# Shaping a minibinder against an Acetobacteraceae toxin

A tryptophan stands out in the binding site of this Acetobacteraceae toxin, on a mostly helical surface that mixes isoleucines with charged side chains. Facing it is a minibinder of 63 residues.

Target sequence: MPSYTLSGEADSDVQAIIALSIRNWGWARAERYILDLHTAFETLGTYPDMGADIGDLRTGYFRFVHDSHAVLYRKTGEGIFIVRVLHQRQEPKHYL

Starting binder: MDPKEFPPEFLRIMFLAFKEGFRPLADKDGIDVSEDELNDMADEGMASLYRSRAERVRRAAAQ

Backbone model:
């Protein structure tokens, strides 16, 4: 079982991020970012307490910034459930 | 777990995102790009990504 799973919305978020990364940075830099993003998700699933508790916005939710993006997630018994992946300038409350 | 495997959800996301990321680059030259050509480009991107991930896994194992 993987250490992380993605919500439908997070699926779309990651799709957009990867596509934009290729367009804006070219393949070589985008490839490194893609690998780093996957690694970050796996690490977060292994150590779910690395993120900041944002329970004041939504009970049980956490936020971890990776490079220019914020991963919004919930803890699970097996790892994490990634709810959204937003640009760090985006306000979480508008997407929760 | 297979350290060379991405989760299935991530594989699907990557393939779709590669097609969308490559589409504007191909269109930039005024060349019609078929869906088959985009699929081929996405496959090449996936192959590259797998090689790069495998390299990272080997490095981590070797320290």
């Amino acid at each position: 079982m993987p250490s992380y799973t993605l919500s439908g919305e997070a699926d779309s978020d990651v799709q957009a991020i990867i596509a934009l990364s290729i367009r804006n940075w070219g393949w070589a830099r985008a490839e490194r970012y893609i690998l780093d993003l996957h690694t970050a998700f796996e690490t977060l699933g292994t150590y779910p307490d690395m993120g900041a508790d944002i329970g004041d916005l939504r009970t049980g939710y956490f936020r971890f910034v990776h490079d220019s993006h914020a991963v919004l997630y919930r803890k699970t018994g097996e790892g994490i459930f990634i709810v959204r992946v937003l640009h760090q300038r985006q306000e979480p409350k508008h997407y929760l | 777990m297979d350290p060379k495997e991405f989760p299935p959800e991530f594989l699907r996301i990557m393939f779709l995102a590669f097609k969308e990321g490559f589409r504007p680059l191909a269109d930039k030259d005024g060349i019609d790009v078929s869906e088959d050509e985009l699929n081929d480009m996405a496959d090449e991107g996936m192959a590259s990504l797998y090689r790069s991930r495998a390299e990272r896994v080997r490095r981590a194992a070797a320290q």

All structures and binding outcomes here come from computation, and none has been measured. Every substitution is in the binder, and each mutant is compared with its parent, the best design up to that point.

## The first helix and the loop before it

Which way does affinity move with F18W, where the binder's Phe18 rests against the target's Ile18, Ile22, Trp27 and Ile34?

Downward, by prediction, so the parent stays. The mutant cannot be placed reliably on the target. Tryptophan's double ring may need more room than this patch offers.

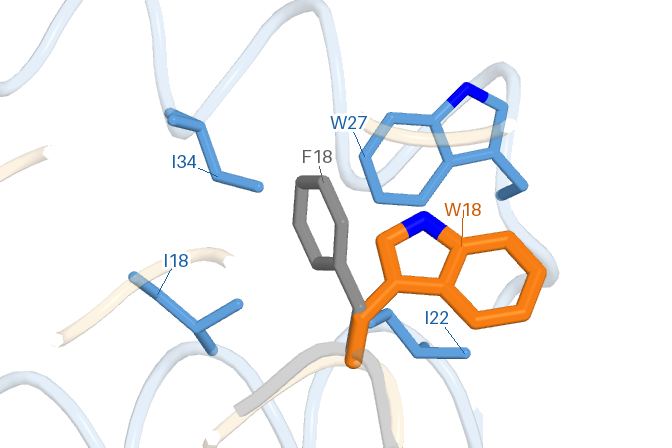
F18W, with the old side chain gray, the new one orange, and target residues Ile18, Ile22, Trp27 and Ile34 blue. These views use one predicted model apiece and draw its polar contacts as dashes; the text counts only contacts that most of the models share.

Does E9P, replacing a glutamate that grazes the target's Thr5 and Leu6, raise binding?

It doesn't; predicted binding falls, and no dependable complex emerges. Such faint contacts do not explain the loss, though proline may constrain the backbone near the start of the helix.

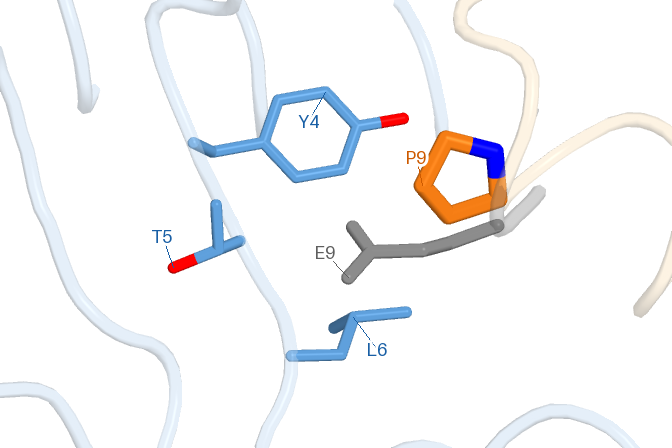
E9P beside target Tyr4, Thr5 and Leu6.

The binder's Ala17 lies against the target's Gln15 and Ile18. Does A17T make a better or a worse binder?

A worse one in the model, with its placement uncertain. Threonine branches close to the backbone, which may crowd the target helix and generally suits a helix less well than alanine.

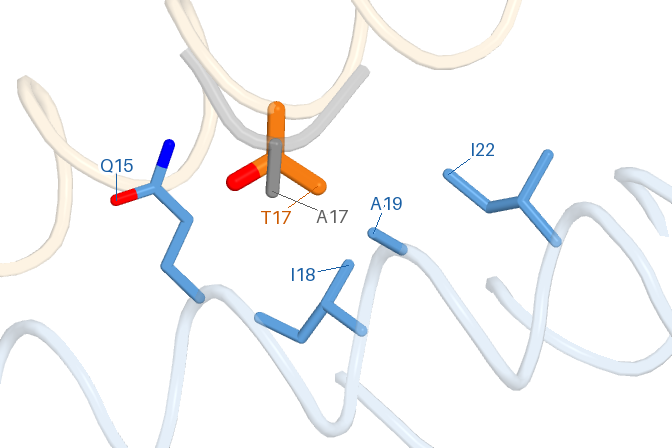
A17T with target Gln15, Ile18, Ala19 and Ile22.

Would F10I, which removes a ring nestled among the target's Ile34, His38 and Phe41, help or hurt?

It is expected to hurt. No convincing bound arrangement appears, perhaps because isoleucine lacks the reach and flat face to meet the target's rings.

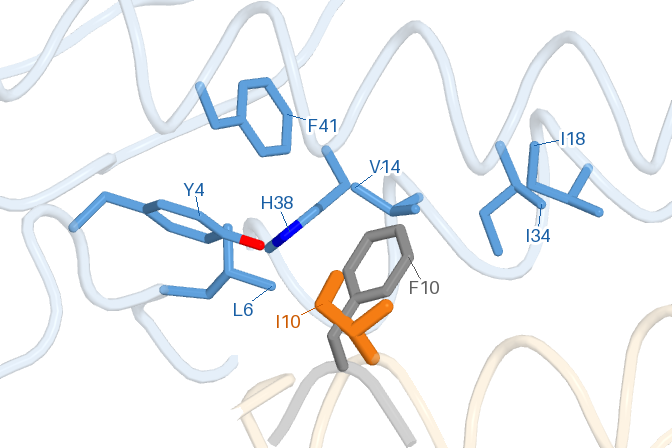
F10I among target residues including Ile34, His38 and Phe41.

Is F10W, replacing that same phenylalanine, a neutral change?

Yes, predicted binding is about level, and the parent is retained. Trp10 keeps the target's His38 and Phe41 while trading Ile34 for Leu6 and Val14, and contacts elsewhere both form and lapse. Together with F10I, this suggests that the pocket prefers an aromatic ring.

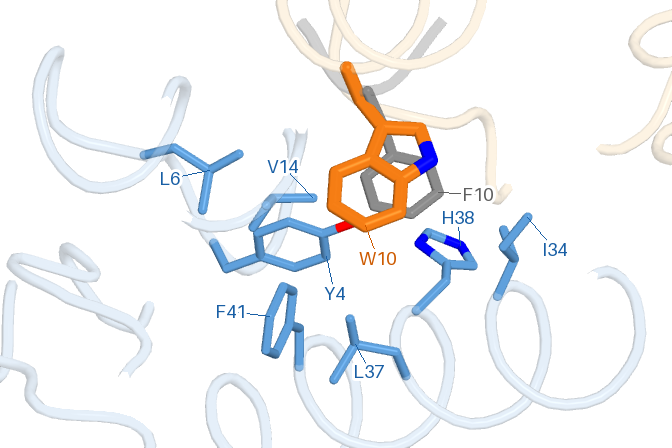
F10W among target residues including Leu6, Val14, His38 and Phe41.

The binder's Pro7 meets target Pro2, Tyr4 and His38; its Ile13 meets target Asp11, Val14 and Gln15; and its Ser52 hydrogen-bonds to target Glu31. Does combining P7W, I13K and S52D lose or gain affinity?

It loses predicted affinity, and the bound position is unresolved. Lysine may fit poorly against the target's Val14, and aspartate may repel its Glu31, but no single substitution can be blamed.

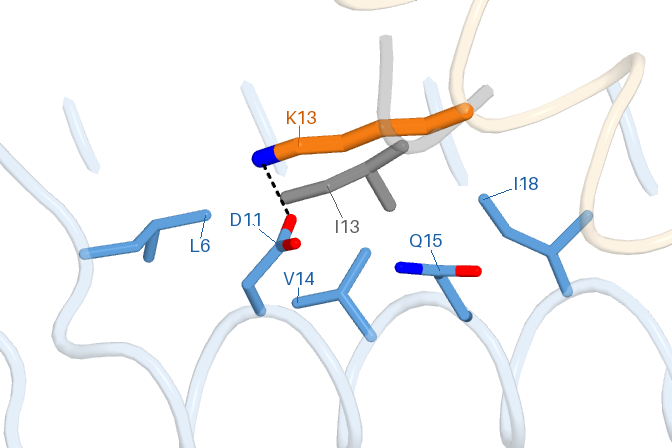
I13K near target Asp11, Val14 and Gln15.

Where does affinity go with F6I, E9R and F18Y together? The binder's Phe6, in the loop, leans on target Leu35 and His38, its Glu9 skims the target's strand, and its Phe18 sits by target Trp27 and the neighbouring isoleucines.

It is predicted to drop, so the starting design remains the parent. The model gives no trustworthy contacts. Losing the loop's ring or burying a tyrosine hydroxyl could be costly, but the effects cannot be separated.

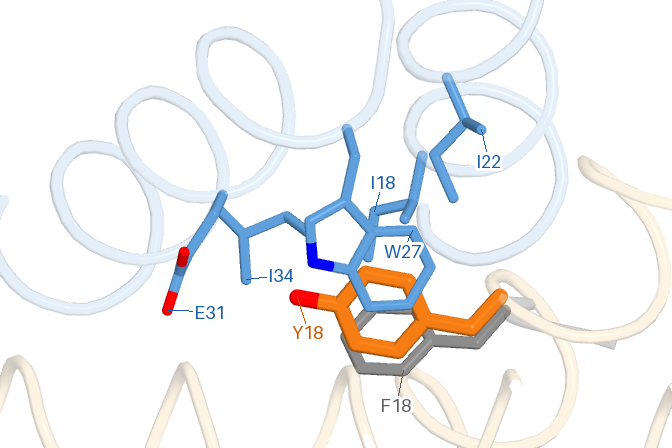
F18Y with target Ile18, Ile22, Trp27, Glu31 and Ile34.

## Along the target helix bearing Ala19 and Arg23

Does P24L raise binding, given that Pro24 in the binder's first helix only brushes the target's Arg23?

It does, by a large predicted margin, and this mutant becomes the parent. Leu24 and the binder's Leu25 both settle against target Arg23. The binder's Glu20 also reaches target Ala19 and its Phe22 reaches target Trp27, while its Met14 leaves target Ile34. Leucine probably covers the arginine's hydrocarbon stem, and removing proline may relax the helix.

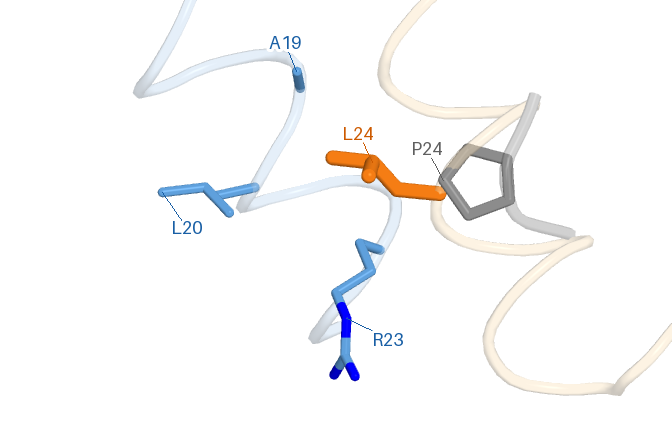
P24L beside target Ala19, Leu20 and Arg23.

Is the binder better or worse with A17G, which removes the methyl group facing the target's Gln15 and Ile18?

Better, by prediction, and Gly17 is carried forward. Glycine itself makes only glancing contact, but the binder's Ile13, Met14 and Leu16 gain packing with target Leu6, Ile34 and Gln15, respectively. A close approach between helices would explain both this gain and the loss with threonine.

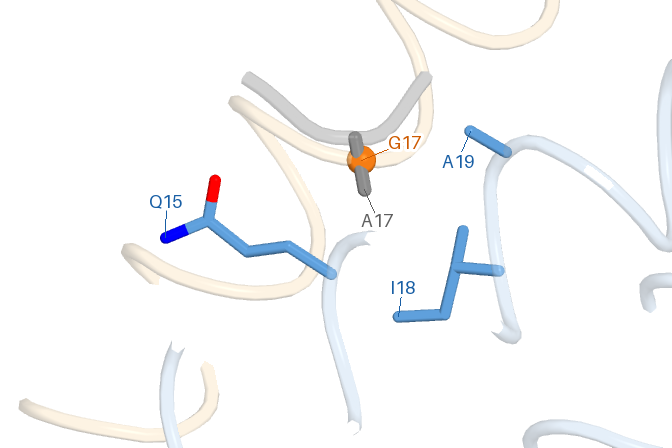
A17G opposite target Gln15, Ile18 and Ala19.

The binder's Leu24 now covers the target's Ala19 and Arg23. Would L24E help or hurt?

It hurts the modelled interaction, so leucine stays. Glu24 still touches target Arg23 but forms no salt bridge and loses target Ala19. Among other shifts, the binder's Lys28 stops packing against that arginine. Nonpolar coverage seems more useful here than an opposite charge.

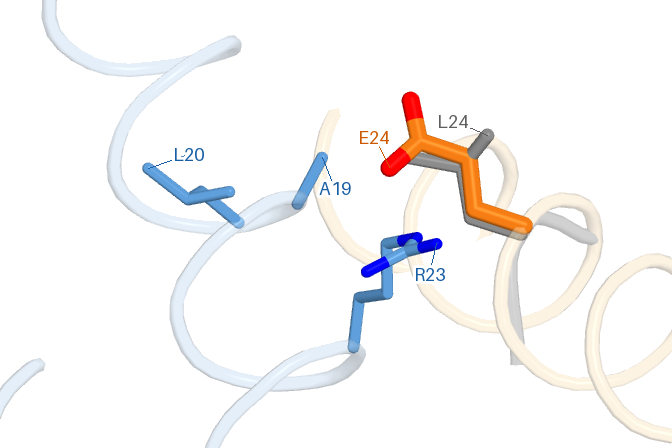
L24E beside target Ala19, Leu20 and Arg23.

## The isoleucine patch

Is M14I neutral, swapping the first-helix methionine on the target's Ile34 for another hydrophobic residue?

No, it is computed to be detrimental and is not kept. Ile14 meets target Ile18 instead, the binder's Phe10 shifts from target Ile34 to Val14, and a backbone hydrogen bond and packing at target Leu6 disappear. Methionine's flexible chain may fit where a branched one displaces its neighbours.

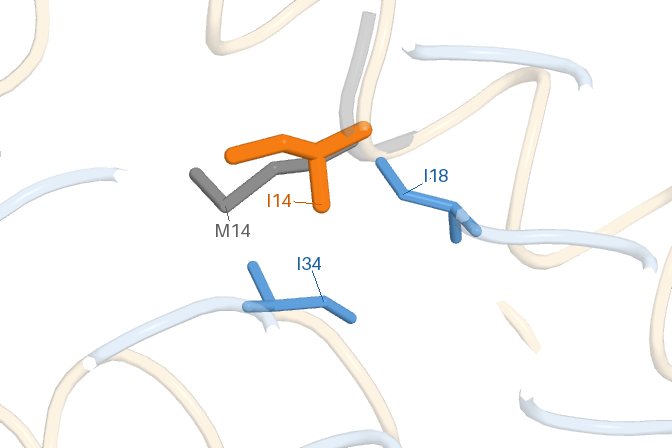
M14I with target Ile18 and Ile34.

The binder's Glu5 hardly reaches target Glu42, its Leu11 has no lasting target contact, and its Phe18 presses on target Ile18, Trp27 and Ile34. Does the mutant with E5L, L11A and F18A lose or gain affinity?

It gains a great deal of predicted affinity and becomes the parent. Leu5 grazes target His38, Ala11 still has no steady partner, and Ala18 only skims the patch. The binder's Leu49 gains target Trp27, although hydrogen bonds to that tryptophan and to target Arg32 are lost. Less crowding at position 18 would fit the earlier tryptophan and tyrosine mutants, but F18A is never tested alone.

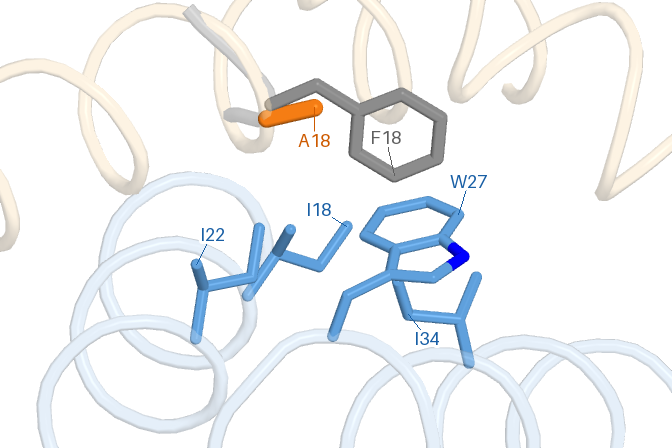
F18A facing target Ile18, Ile22, Trp27 and Ile34.

## The edges of the site and the second helix

In which direction do P7W, L24I and K28W shift affinity? The binder's Pro7 sits on target Tyr4 and His38, its Leu24 on target Ala19 and Arg23, and its Lys28 lies along that arginine and hydrogen-bonds to its backbone.

Sharply downward in the prediction, so the parent stands. Trp7 meets target Pro2 and Tyr4, Ile24 loses target Ala19, and Trp28 keeps the packing without the hydrogen bond. The binder's Glu9 also releases target Leu6. Both ends of the interface appear disturbed, though each substitution's share is unknown.

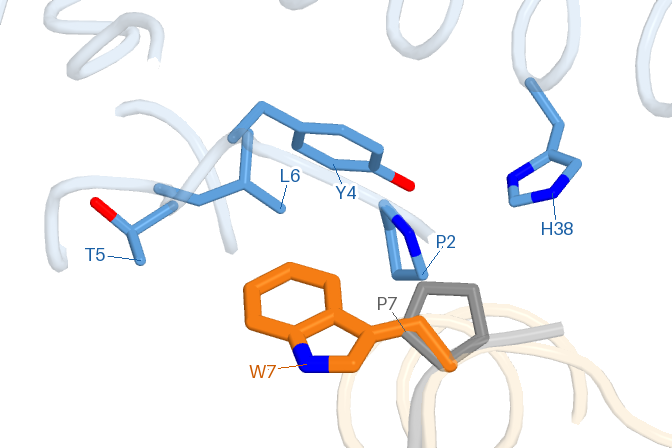
P7W near target Pro2, Tyr4 and His38.

Do E9A, K28R and S48R raise binding? The binder's Glu9 and Lys28 hydrogen-bond to the target backbone at Leu6 and Arg23, respectively, while its Ser48, in the second helix, touches target Trp27 and bonds to target Glu31.

They don't; predicted binding is flat, and none is kept. Ala9 loses steady contact, Arg28 preserves the backbone bond, and Arg48 retains only target Trp27. Removing the negative charge near target Asp11 may offset the lost bonds.

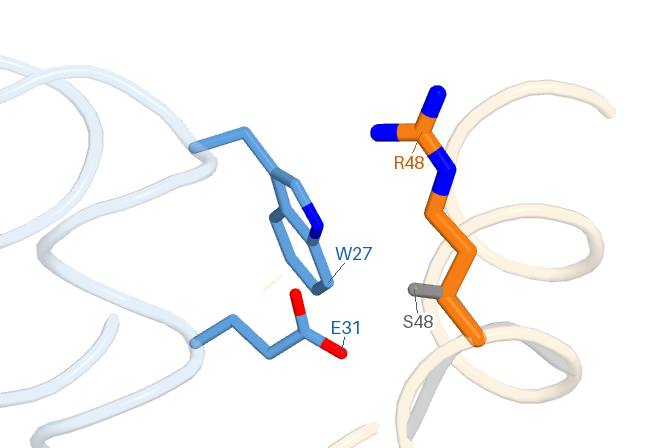
S48R with target Trp27 and Glu31.

Does R53Q, replacing a second-helix arginine that forms a salt bridge with the target's Glu42, give a better or a worse binder?

Neither; it is modelled as comparable, and arginine stays. Gln53 makes only light contact with target Leu35 and His38. The bridge apparently adds little, perhaps because water competes for both charges.

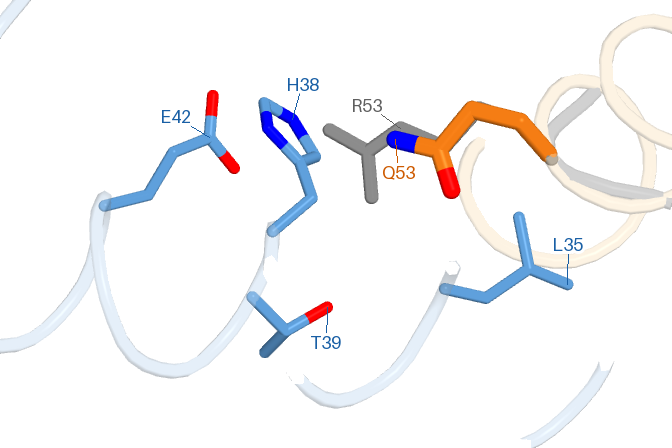
R53Q near target Leu35, His38, Thr39 and Glu42.

Would F22V, L24I and L49V together help or hurt? The binder's Phe22 contacts target Ile22 and Trp27, its Leu24 covers target Ala19 and Arg23, and its Leu49 spans target Trp27, Glu31, Ile34 and Leu35.

They hurt predicted binding severely and are dropped. Val22 scarcely reaches target Trp27, Ile24 keeps only target Arg23, and Val49 only target Glu31. These side chains branch near the backbone and probably lack the reach, though none is isolated here.

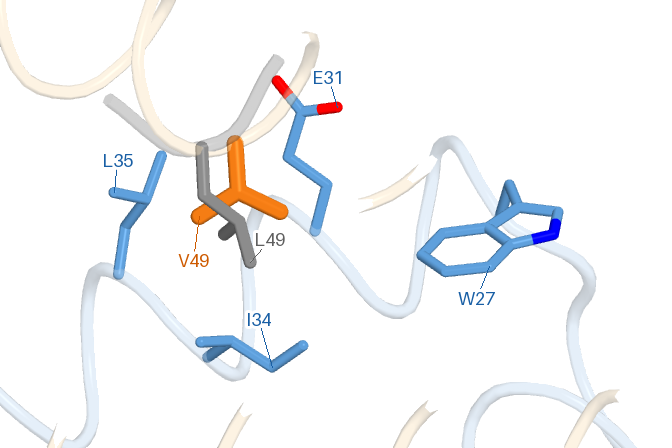
L49V with target Trp27, Glu31, Ile34 and Leu35.

## The whole interface

The best design carries E5L, L11A, A17G, F18A and P24L. It is predicted to bind far better than the start, with a confidently modelled interface.

Final binder: MDPKLFPPEFARIMFLGAKEGFRLLADKDGIDVSEDELNDMADEGMASLYRSRAERVRRAAAQ

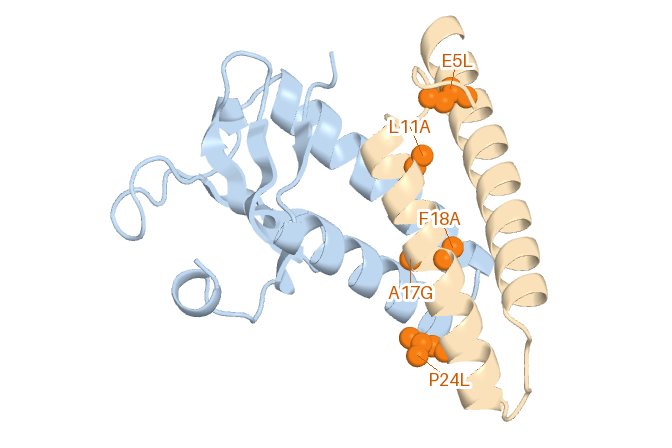
The final complex, with the target pale blue, the binder pale orange, and side chains that differ from the start as orange spheres.

What does this target want from a binder?

The predictions favor an aromatic ring at binder position 10 against target His38 and Phe41, a flexible methionine at 14 against target Ile34, glycine at 17, and leucine at 24 over target Ala19 and Arg23. Less directly, combined substitutions support a small residue at binder position 18, with the binder's Phe22 and Leu49 around target Trp27 and its Phe6, Pro7 and Ile13 left in place. Polar contacts from binder positions 9, 48 and 53 appear more negotiable.

The predictions argue against added bulk at binder positions 17 and 18, proline at 9 or 24, glutamate at 24, and isoleucine at 10 or 14.